The target is an HPt domain-containing protein from Bacteroidota.

Target sequence: MKATESENNIQLSEPVCDFRYLIDIVNGKTYLISGIMDVFLKQVPEDIQCINEAITNTDYKTIKSYTHTMKSSVSIMGISILMPVLMEMENLGIAETDIEKIKQLNLKLKVICVQAIDEIKKEKLNYNHAILKKTINKNSKS

Starting binder sequence: MKKKSKEDAEEHRELIRELEELAERAPPHLQGIADNFIDLLRSIFEQQGDIRLAREYFEIAKELLKQ

Folding the sequences together gives this model.
């Protein structure tokens, strides 16, 4: 619900999302792109919240479970930069060890996810703008 | 949790079965994303039991895998 202000805490110079990947995988069914983006936008903030709570409770099984879920969401969106972080967090959760390293990885995870969410939201706005223009043009015939 | 969680579990199994069937018939290059959707549906239902999310994600995957 919070609008992220344009504070420059950590920014990557390169985009983390690959929207060309999504265009290719939907094979002309461009109406699916927004839905795929919504999967990420709904799932990832919930997973991060659960991981944060699990870290506070040193709950390795829950950390393993939700990092595994995030790997699926990240793969569906093609955000490959997140995979090494999630894999290491999952491996530490499986080994049930090194909560301090998991905390450090979680900080990196959240920074990259914030950037990914911002990129996805901007792309959705451009997509919605194009749909609105199309609707207006079609209505000129009624 | 509500009593309809048994009905929801049955619906969830049917959604998974249908998605696996679609994945078998889909082109090879869609097999990876199909597996990711199937894994996601299993995970979210086992974690939260939320059949509404499972339905939503199923609809997206179904449309993607249909030819």
């Amino acid at each position: 619900m919070k609008a992220t202000e344009s504070e420059n805490n950590i920014q990557l110079s390169e985009p983390v999302c690959d929207f060309r990947y999504l265009i290719d995988i939907v094979n002309g069914k461009t109406y699916l792109i927004s839905g795929i983006m919504d999967v990420f936008l709904k799932q990832v903030p919930e997973d991060i919240q659960c991981i944060n709570e699990a870290i506070t409770n040193t709950d390795y099984k829950t950390i393993k479970s939700y990092t595994h879920t995030m790997k699926s969401s990240v793969s569906i969106m093609g955000i490959s930069i997140l995979m090494p972080v999630l894999m290491e967090m999952e491996n530490l959760g499986i080994a049930e060890t090194d909560i301090e390293k998991i905390k450090q990885l979680n900080l990196k995870l959240k920074v990259i996810c914030v950037q990914a969410i911002d990129e996805i939201k901007k792309e959705k706005l451009n997509y919605n703008h194009a749909i609105l223009k199309k609707t207006i043009n079609k209505n000129s015939k009624s | 949790m509500k009593k309809k969680s048994k009905e929801d579990a049955e619906e969830h199994r049917e959604l998974i079965r249908e998605l696996e069937e679609l994945a078998e018939r889909a082109p090879p290059h869609l097999q990876g994303i199909a597996d990711n959707f199937i894994d996601l549906l299993r995970s979210i239902f086992e974690q939260q039991g939320d059949i509404r999310l499972a339905r939503e994600y199923f609809e997206i995957a179904k449309e993607l895998l249909k030819q």

All structures and binding effects described here come from computation, and none has been measured.

## Design 1

The starting binder, the first parent, receives p.Asn36Thr/p.Gln47Lys in helix 2. Asn36 rests on the target's Ser75 and Ile76, while Gln47 hydrogen-bonds to target Ser65 and Thr69 and leans on Tyr66.

The pair is predicted to impair binding greatly. Thr36 finds a hydrogen bond to target Ser72, but Lys47 reaches only Tyr66. Losing the bonds to Ser65 and Thr69 may be part of the cost.

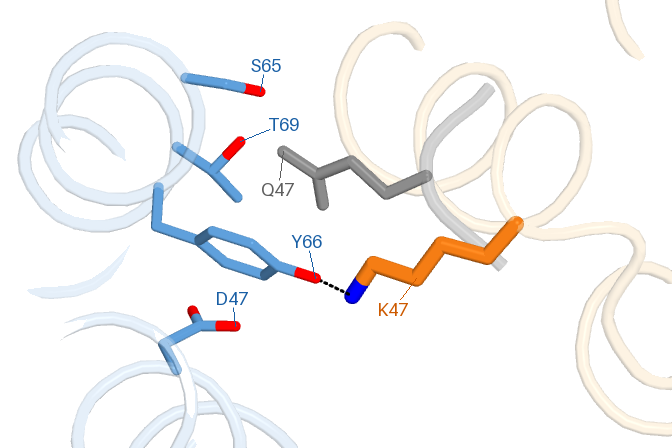
The p.Gln47Lys change beside target Ser65, Tyr66 and Thr69, with the old side chain gray, the new one orange and target residues blue. In every panel, a dashed line is a polar contact in that particular model; the text counts only contacts that most of the models share.

## Design 2

Also in helix 2, p.His29Lys/p.Gly32Pro replaces a histidine that grazes target Ile25 and a glycine with no steady contact.

Binding is predicted to improve, and this design becomes the parent. Lys29 makes a salt bridge and a backbone hydrogen bond with target Asp24, a plausible source of the gain. Pro32 makes no steady contact, though it could stiffen the start of the helix.

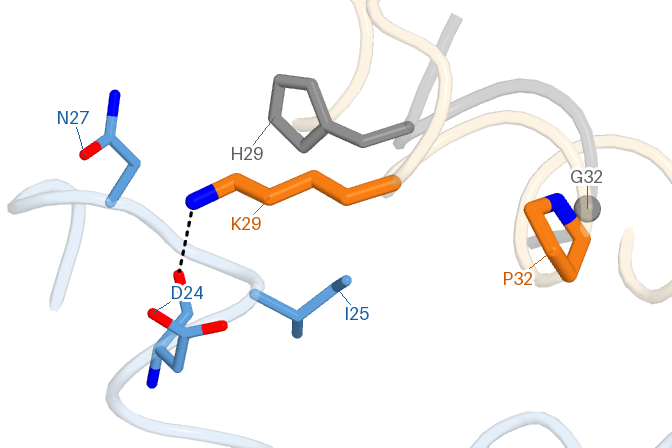
The p.His29Lys/p.Gly32Pro changes with target Asp24, Ile25 and Asn27.

## Design 3

The changes are p.Lys29Tyr/p.Phe37Asp/p.Leu40Ala/p.Glu63Gln. In that order, the old residues touch the target's Asp24, Ile76, Gln43, and Lys29 and Leu32.

A severe impairment of binding is predicted, with no reliable placement of the binder. Putting a charged aspartate against hydrophobic Ile76 is one suspect, but the four changes cannot be separated.

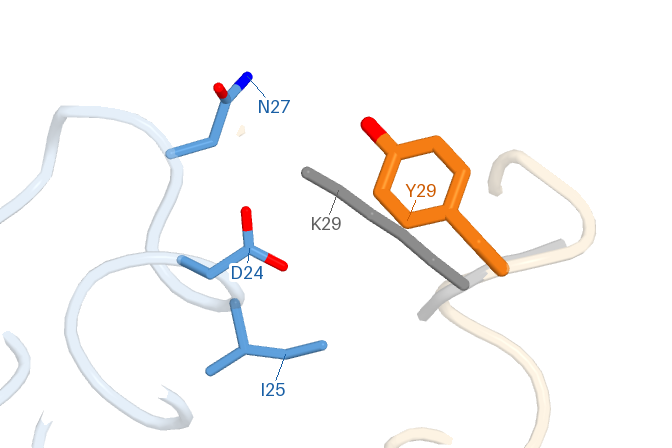
The p.Lys29Tyr change laid onto the parent's pose, near target Asp24, Ile25 and Asn27.

## Design 4

This design carries p.Leu30Met/p.Phe37Ile/p.Ile44Tyr/p.Glu63Phe. Leu30 sits against target Ile25 and Phe37 against Ile76. Ile44 brushes target Gln43, and Glu63, in helix 3, meets target Lys29 and Leu32.

Together they are predicted to impair binding. Met30 keeps its contact, and Tyr44 lies across target Gln43 and Thr69 and hydrogen-bonds to Asp47. Ile37 and Phe63, however, hardly reach their partners, which may outweigh the tyrosine's additions.

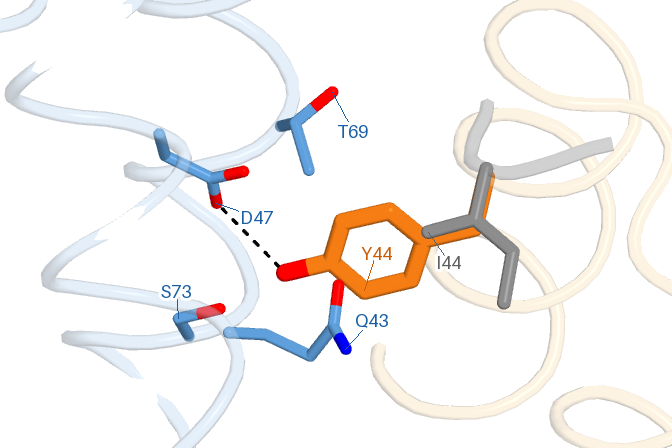
The p.Ile44Tyr change among target Gln43, Asp47, Thr69 and Ser73.

## Design 5

In p.Leu30Phe/p.Asn36Leu/p.Leu40His/p.Glu56Gln, the outgoing Leu30 touches target Ile25, Asn36 touches Ser72, Ser75 and Ile76, and Leu40 touches Gln43. Glu56 forms a salt bridge with target Lys42.

The set is predicted to impair binding sharply. Phe30 stays on target Ile25 and His40 hydrogen-bonds to Gln43, but Leu36 retains only Ile76 and neutral Gln56 loses its partner. Giving up the salt bridge and both serine contacts probably contributes.

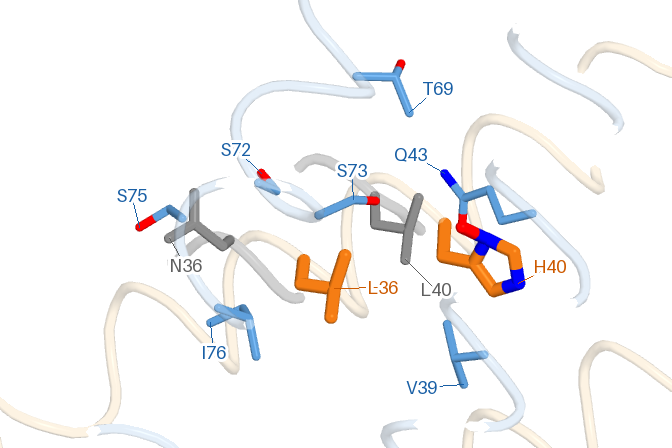
The p.Leu40His/p.Asn36Leu changes with target Val39, Gln43, Ser72, Ser75 and Ile76.

## Design 6

Next comes p.Asn36Asp/p.Asp39Glu/p.Gln47Glu/p.Leu53Tyr. Asn36 lies on target Ser72, Ser75 and Ile76, Asp39 skims His68 and Ser72, and Gln47 bonds to Ser65 and Thr69. Leu53, in helix 3, has no steady partner.

The combination is predicted to improve binding and is adopted as the parent. Asp36 hydrogen-bonds to target Ser75, the longer Glu39 reaches His68, and Glu47 pairs with Lys64 while still bonding to Ser65. Tyr53 spreads over target Val39, Lys42 and Gln43 and hydrogen-bonds to Glu46. The binder's Lys29, Pro32 and Ile33 now meet target Tyr21, though the Asp24 salt bridge goes. Acids suited to a basic and hydroxyl-rich patch, and a ring covering unused surface, may both help.

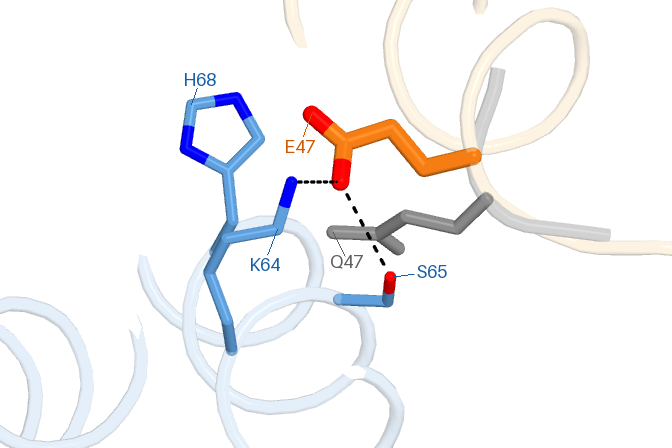
The p.Gln47Glu change with target Lys64, Ser65 and His68, the old binder laid onto the new pose.

## Design 7

The changes p.Pro32Met/p.Ser43Glu/p.Glu47Gln/p.Glu63Phe span both contacting helices. Pro32 rests on target Tyr21, Ser43 bonds to Thr69, Glu47 pairs with Lys64, and Glu63 bonds to Tyr31 beside Leu32.

The prediction is that binding is badly impaired, and no dependable complex emerges. Glutamate may be too large for Ser43's place, and phenylalanine cannot keep Glu63's hydrogen bond, but neither is tested alone.

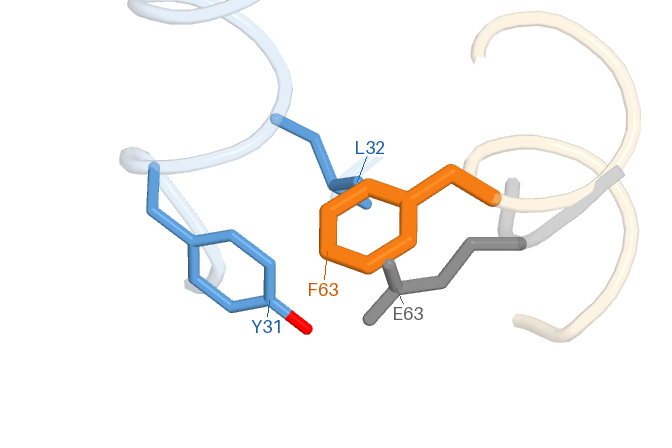
The p.Glu63Phe change laid onto the parent's pose, beside target Tyr31 and Leu32.

## Design 8

With p.Lys29Arg/p.Tyr53Leu, the binder exchanges a lysine that has a backbone hydrogen bond with target Tyr21 and the tyrosine covering target Val39, Lys42, Gln43 and Glu46.

This is predicted to impair binding. Arg29 preserves the bond, whereas Leu53 touches only target Gln43. The smaller side chain at 53, with no hydroxyl for Glu46, is the likelier cause.

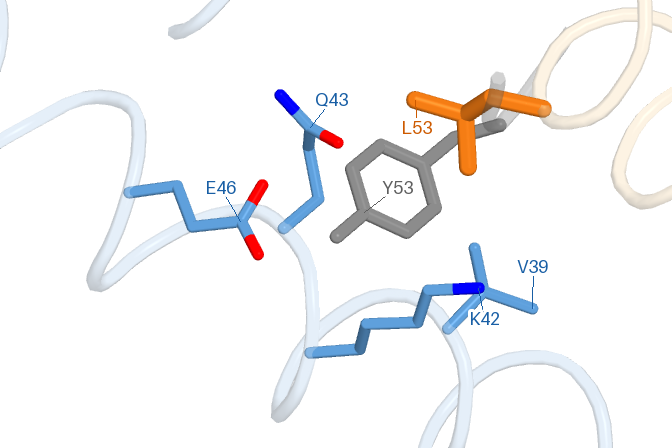
The p.Tyr53Leu change against target Val39, Lys42, Gln43 and Glu46.

## Design 9

Two leucines are replaced in p.Leu15Met/p.Leu30Lys. Leu15, in helix 1, has no steady target contact, and Leu30 leans on target Ile25.

Predicted binding is essentially unchanged, and the parent stays. Met15 makes no steady contact either. Lys30 still lies against target Ile25, suggesting that its carbon chain can stand in for leucine.

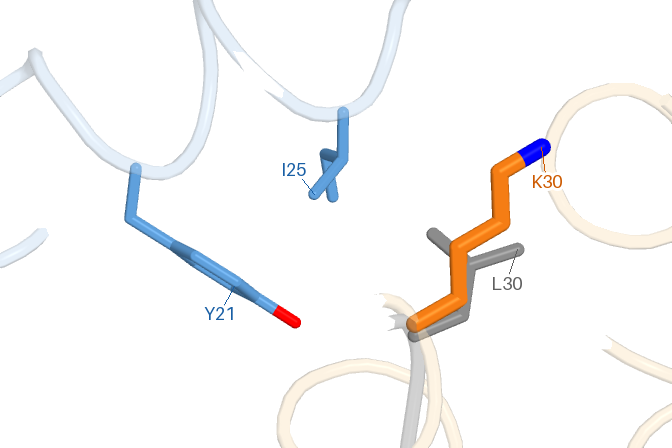
The p.Leu30Lys change near target Tyr21 and Ile25.

## Design 10

Here the changes are p.Asp36Gln/p.Tyr53Phe/p.Tyr57Leu/p.Gln67Asn. The old residues hydrogen-bond, respectively, to the target's Ser75, Glu46, Gln43 and Ile25 backbone, and both tyrosines lie on Val39.

They are predicted to impair binding substantially. Gln36 keeps its bond, but Phe53 loses target Glu46, Leu57 holds only Val39, and the shorter Asn67 just brushes target Lys29. The combined loss of polar contacts along this side of the binder could explain the result.

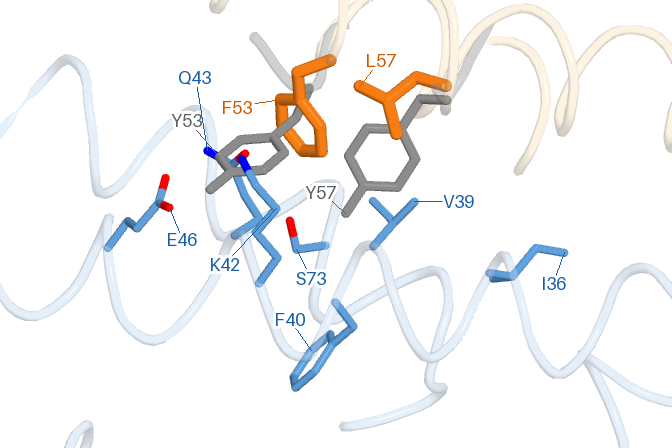
The p.Tyr53Phe/p.Tyr57Leu changes with target Val39, Phe40, Lys42, Gln43 and Glu46.

## Design 11

This design combines p.Lys29Arg/p.Gln48Leu/p.Arg52Lys/p.Tyr53Leu, adding two changes to those of design 8. Gln48 touches target Tyr66 and bonds to Thr69, and Arg52 forms a salt bridge with Glu46. Lys29 meets target Tyr21, and Tyr53 covers the patch around Gln43.

Little difference in binding is predicted, so the parent is retained. Leu53 again touches only target Gln43 and Lys52 loses the salt bridge, but Leu48 lies across Ser65, Tyr66 and Thr69. That nonpolar contact may offset the losses.

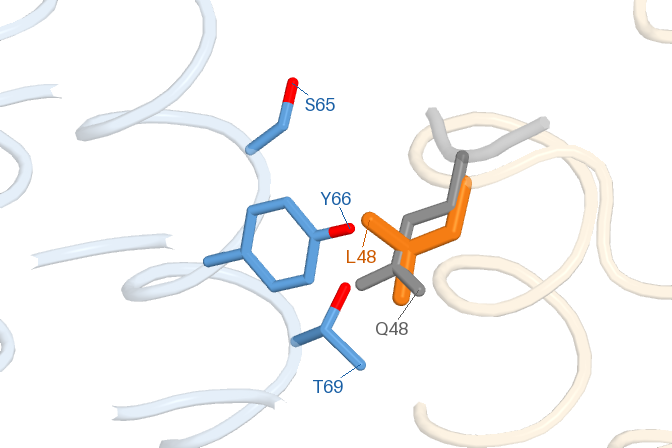
The p.Gln48Leu change with target Ser65, Tyr66 and Thr69.

## Design 12

In p.Ile44Phe/p.Glu47Met/p.Tyr53Leu/p.Tyr57Phe, Ile44 starts with only glancing contact to target Gln43 and Thr69. Glu47 pairs with target Lys64, and Tyr53 and Tyr57 bond to Glu46 and Gln43.

Binding is predicted to stay about level, and the changes are not kept. Those polar links disappear, while Phe44 settles on target Val39 and Gln43, Met47 on Ser65 and Tyr66, and Phe57 on Val39. Fuller packing may compensate, so the salt bridge and tyrosine hydroxyls appear dispensable in this setting.

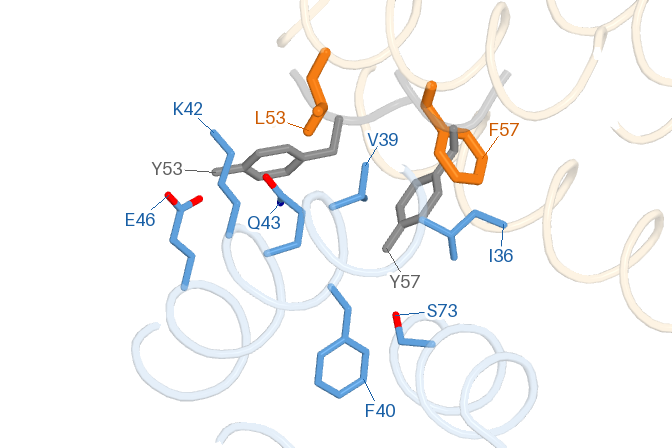
The p.Tyr53Leu/p.Tyr57Phe changes with target Val39, Phe40, Lys42, Gln43 and Glu46.

## Design 13

The set p.Glu39Gln/p.Leu40Val/p.Glu63Gln/p.Leu64Tyr alters two glutamates, bonded to target His68 and Tyr31. It also replaces Leu40, on target Ser72, and Leu64, on Ile25 and Leu32.

It is predicted to impair binding heavily, leaving the binder's position uncertain. Tyrosine might crowd the hydrophobic site at 64 and valine might underfill the one at 40, but there are no trustworthy contacts to check.

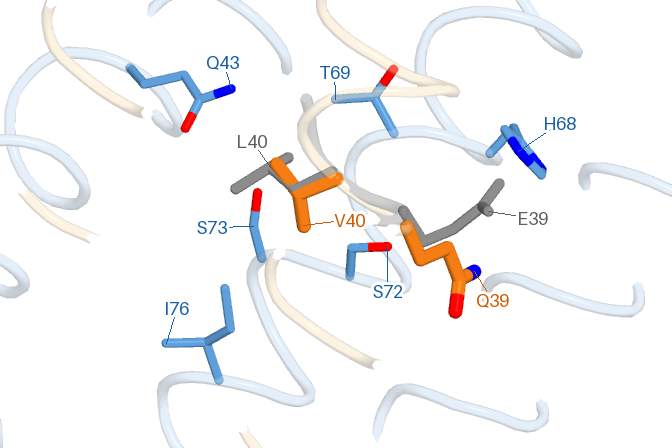
The p.Leu40Val/p.Glu39Gln changes laid onto the parent's pose, near target His68, Ser72 and Ile76.

## Design 14

All of p.Lys29Phe/p.Leu40Tyr/p.Glu47Lys/p.Gln48Gly fall in helix 2. The old residues touch, in order, the target's Tyr21, Ser72, Lys64 and Ser65, and Tyr66 and Thr69.

Again no credible complex forms, and binding is predicted to be greatly impaired. Lys47 would bring a positive charge toward target Lys64, Tyr40 may be too bulky, and glycine tends to weaken a helix. Any of these could contribute.

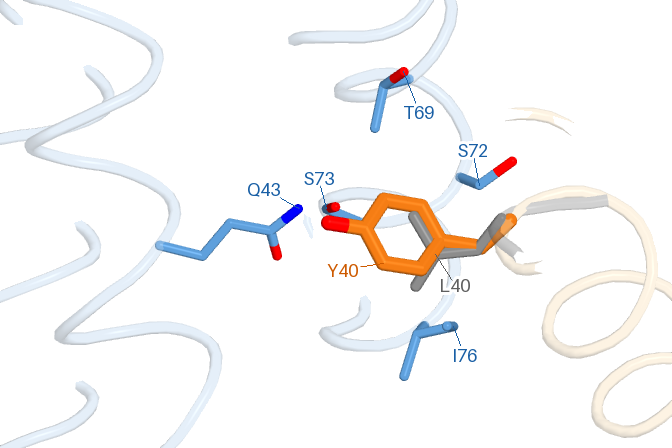
The p.Leu40Tyr change laid onto the parent's pose, among target Gln43, Thr69, Ser72, Ser73 and Ile76.

## Design 15

The pair p.Asp36Ser/p.Tyr53Leu removes an aspartate bonded to target Ser75 and the tyrosine spanning target Val39, Lys42, Gln43 and Glu46.

The change in binding is a predicted impairment. Ser36 keeps the Ser75 bond, but Leu53 scarcely reaches target Gln43, and the binder's Gln48 loses Tyr66 and Thr69. As in design 8, the tyrosine's coverage seems to be missed when too little replaces it.

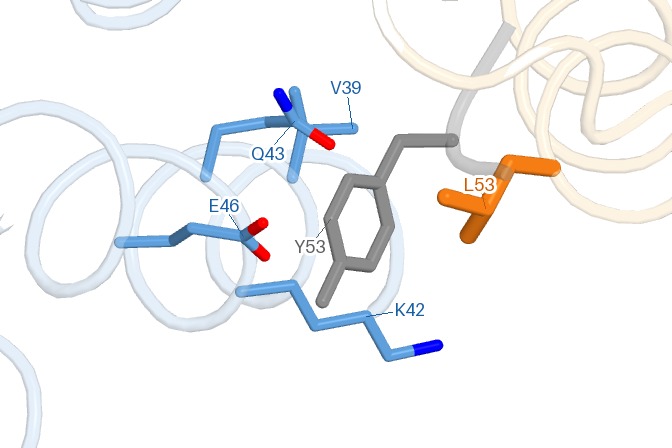
The p.Tyr53Leu change beside target Val39, Lys42, Gln43 and Glu46.

## Design 16

Both changes in p.Tyr57Leu/p.Glu63Phe lie in helix 3. Tyr57 rests on target Val39 and bonds to Gln43, while Glu63 bonds to Tyr31 and touches Leu32.

They are predicted to impair binding severely, and the binder cannot be placed with confidence. Each removes a hydrogen-bonding group, which may loosen the helix at two points. Both appeared in earlier impaired designs, though never alone.

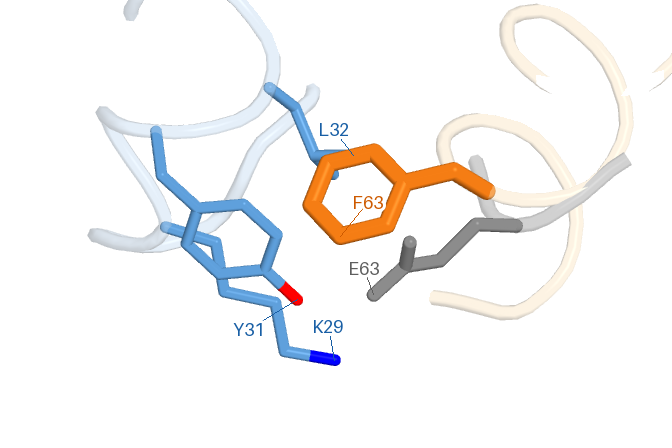
The p.Glu63Phe change laid onto the parent's pose, with target Lys29, Tyr31 and Leu32.

## Design 17

The changes are p.Lys29Ser/p.Asp36Leu/p.Gln48Met/p.Tyr53Ile. The outgoing residues have hydrogen bonds with target Tyr21, Ser75, Thr69 and Glu46, respectively.

This combination is predicted to impair binding. Ser29 keeps its backbone bond, but the other three are lost. Leu36 rests on target Ser75 and Ile76, Met48 on Tyr66 and Ile53 on Lys42 alone. The replacements apparently add too little packing in return.

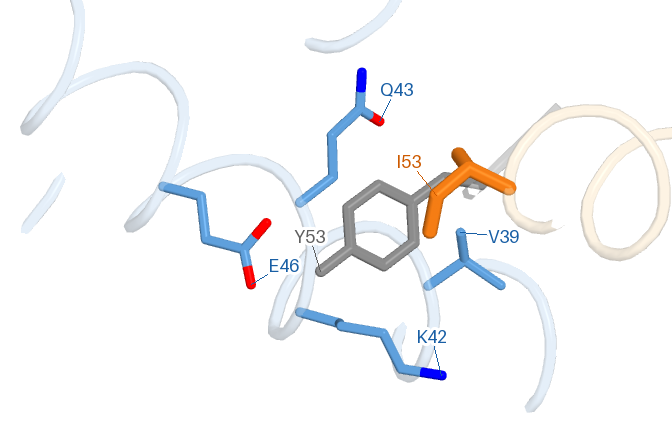
The p.Tyr53Ile change with target Val39, Lys42, Gln43 and Glu46.

## Design 18

In p.Ile33Met/p.Glu47Leu, the old Ile33 nestles against target Tyr21 and Ile25, and Glu47 engages Lys64 and Ser65.

Impaired binding is predicted. Met33 extends to target Ile76, but the binder's backbone bonds with Tyr21 disappear, as does Ser43's bond to Thr69. Leu47 rests on target Ser65 and Tyr66. Since design 12 tolerates losing the Lys64 salt bridge, the disturbance around Tyr21 may matter too.

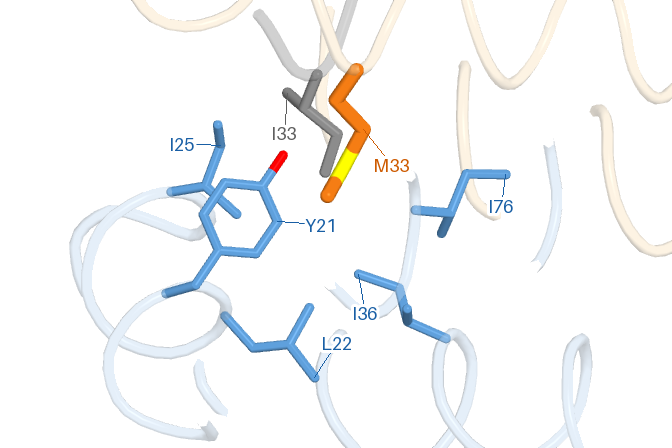
The p.Ile33Met change among target Tyr21, Leu22, Ile25, Ile36 and Ile76.

## Design 19

This design carries p.Lys2Arg/p.Ser5Thr/p.Ile44Leu/p.Asp50Asn. Lys2 and Ser5, in the N-terminal loop, have no steady target contacts. Ile44 grazes target Gln43 and Thr69, and Asp50, in the loop before helix 3, sits near the like-charged target Glu46.

The changes are predicted to improve binding and are kept. Arg2 forms a salt bridge with target Glu46, while neutral Asn50 removes the neighboring negative charge. Leu44 settles against target Gln43 and Thr69, and Thr5 has no steady partner. Better charge matching and closer packing probably share the gain.

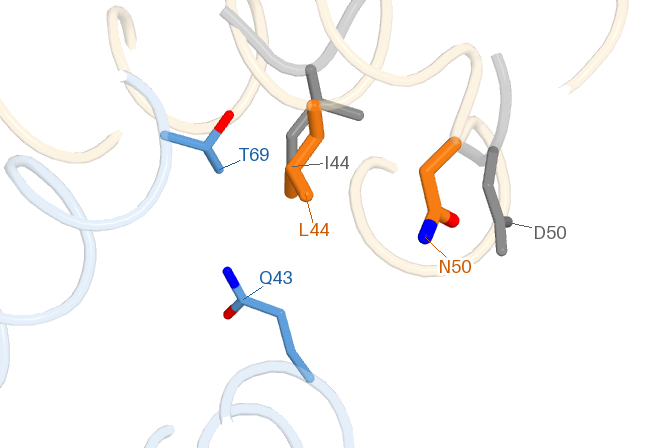
The p.Ile44Leu/p.Asp50Asn changes with target Gln43 and Thr69.

## The resulting binder

Design 19 is the best overall, combining its own changes with those of designs 2 and 6. It is predicted to bind far better than the starting binder, with a confidently modelled interface.

Final sequence: MRKKTKEDAEEHRELIRELEELAERAPPKLQPIADDFIELLRSLFEEQGNIRYAREYFEIAKELLKQ

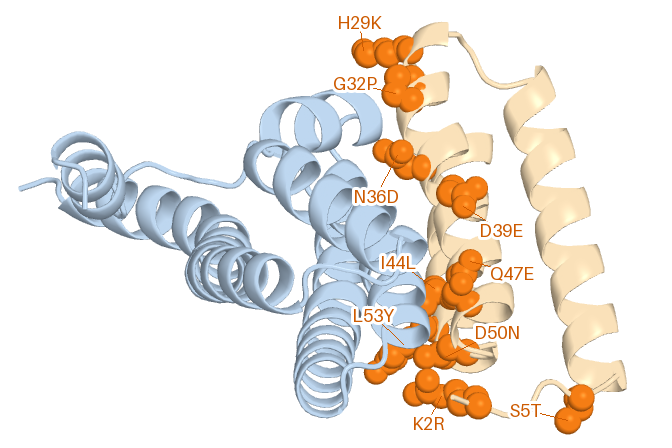
The whole final complex, with the target pale blue, the binder pale orange and side chains that differ from the start as orange spheres.

## What the target wants

The predictions favor an interface built on helices 2 and 3, although the grouped changes leave individual contributions uncertain. Binder Ile33, Phe37, Leu40, Ile60 and Leu64 provide hydrophobic cover for target Tyr21, Ile25, Leu32, Ile36 and Ile76, and Leu44 fills the space by Gln43 and Thr69. Tyrosines at binder positions 53 and 57 both cover target Val39 and hydrogen-bond nearby, though other packing can sometimes compensate for them.

Around these, the predictions favor matched polar groups. Binder Asp36, Glu39, Glu47, Glu56 and Glu63 meet target Ser75, His68, Lys64, Lys42 and Tyr31, respectively, and the small Ser43 bonds to Thr69. Basic residues at binder positions 2 and 29 suit target Glu46 and Asp24, with a neutral residue preferred at 50. Binder positions 15 and 30 appear tolerant.

The predictions disfavor designs that put lysine at binder position 47 or leucine at 57, replace Phe37, Leu40 or Glu63, or shrink Tyr53 without adding contact elsewhere.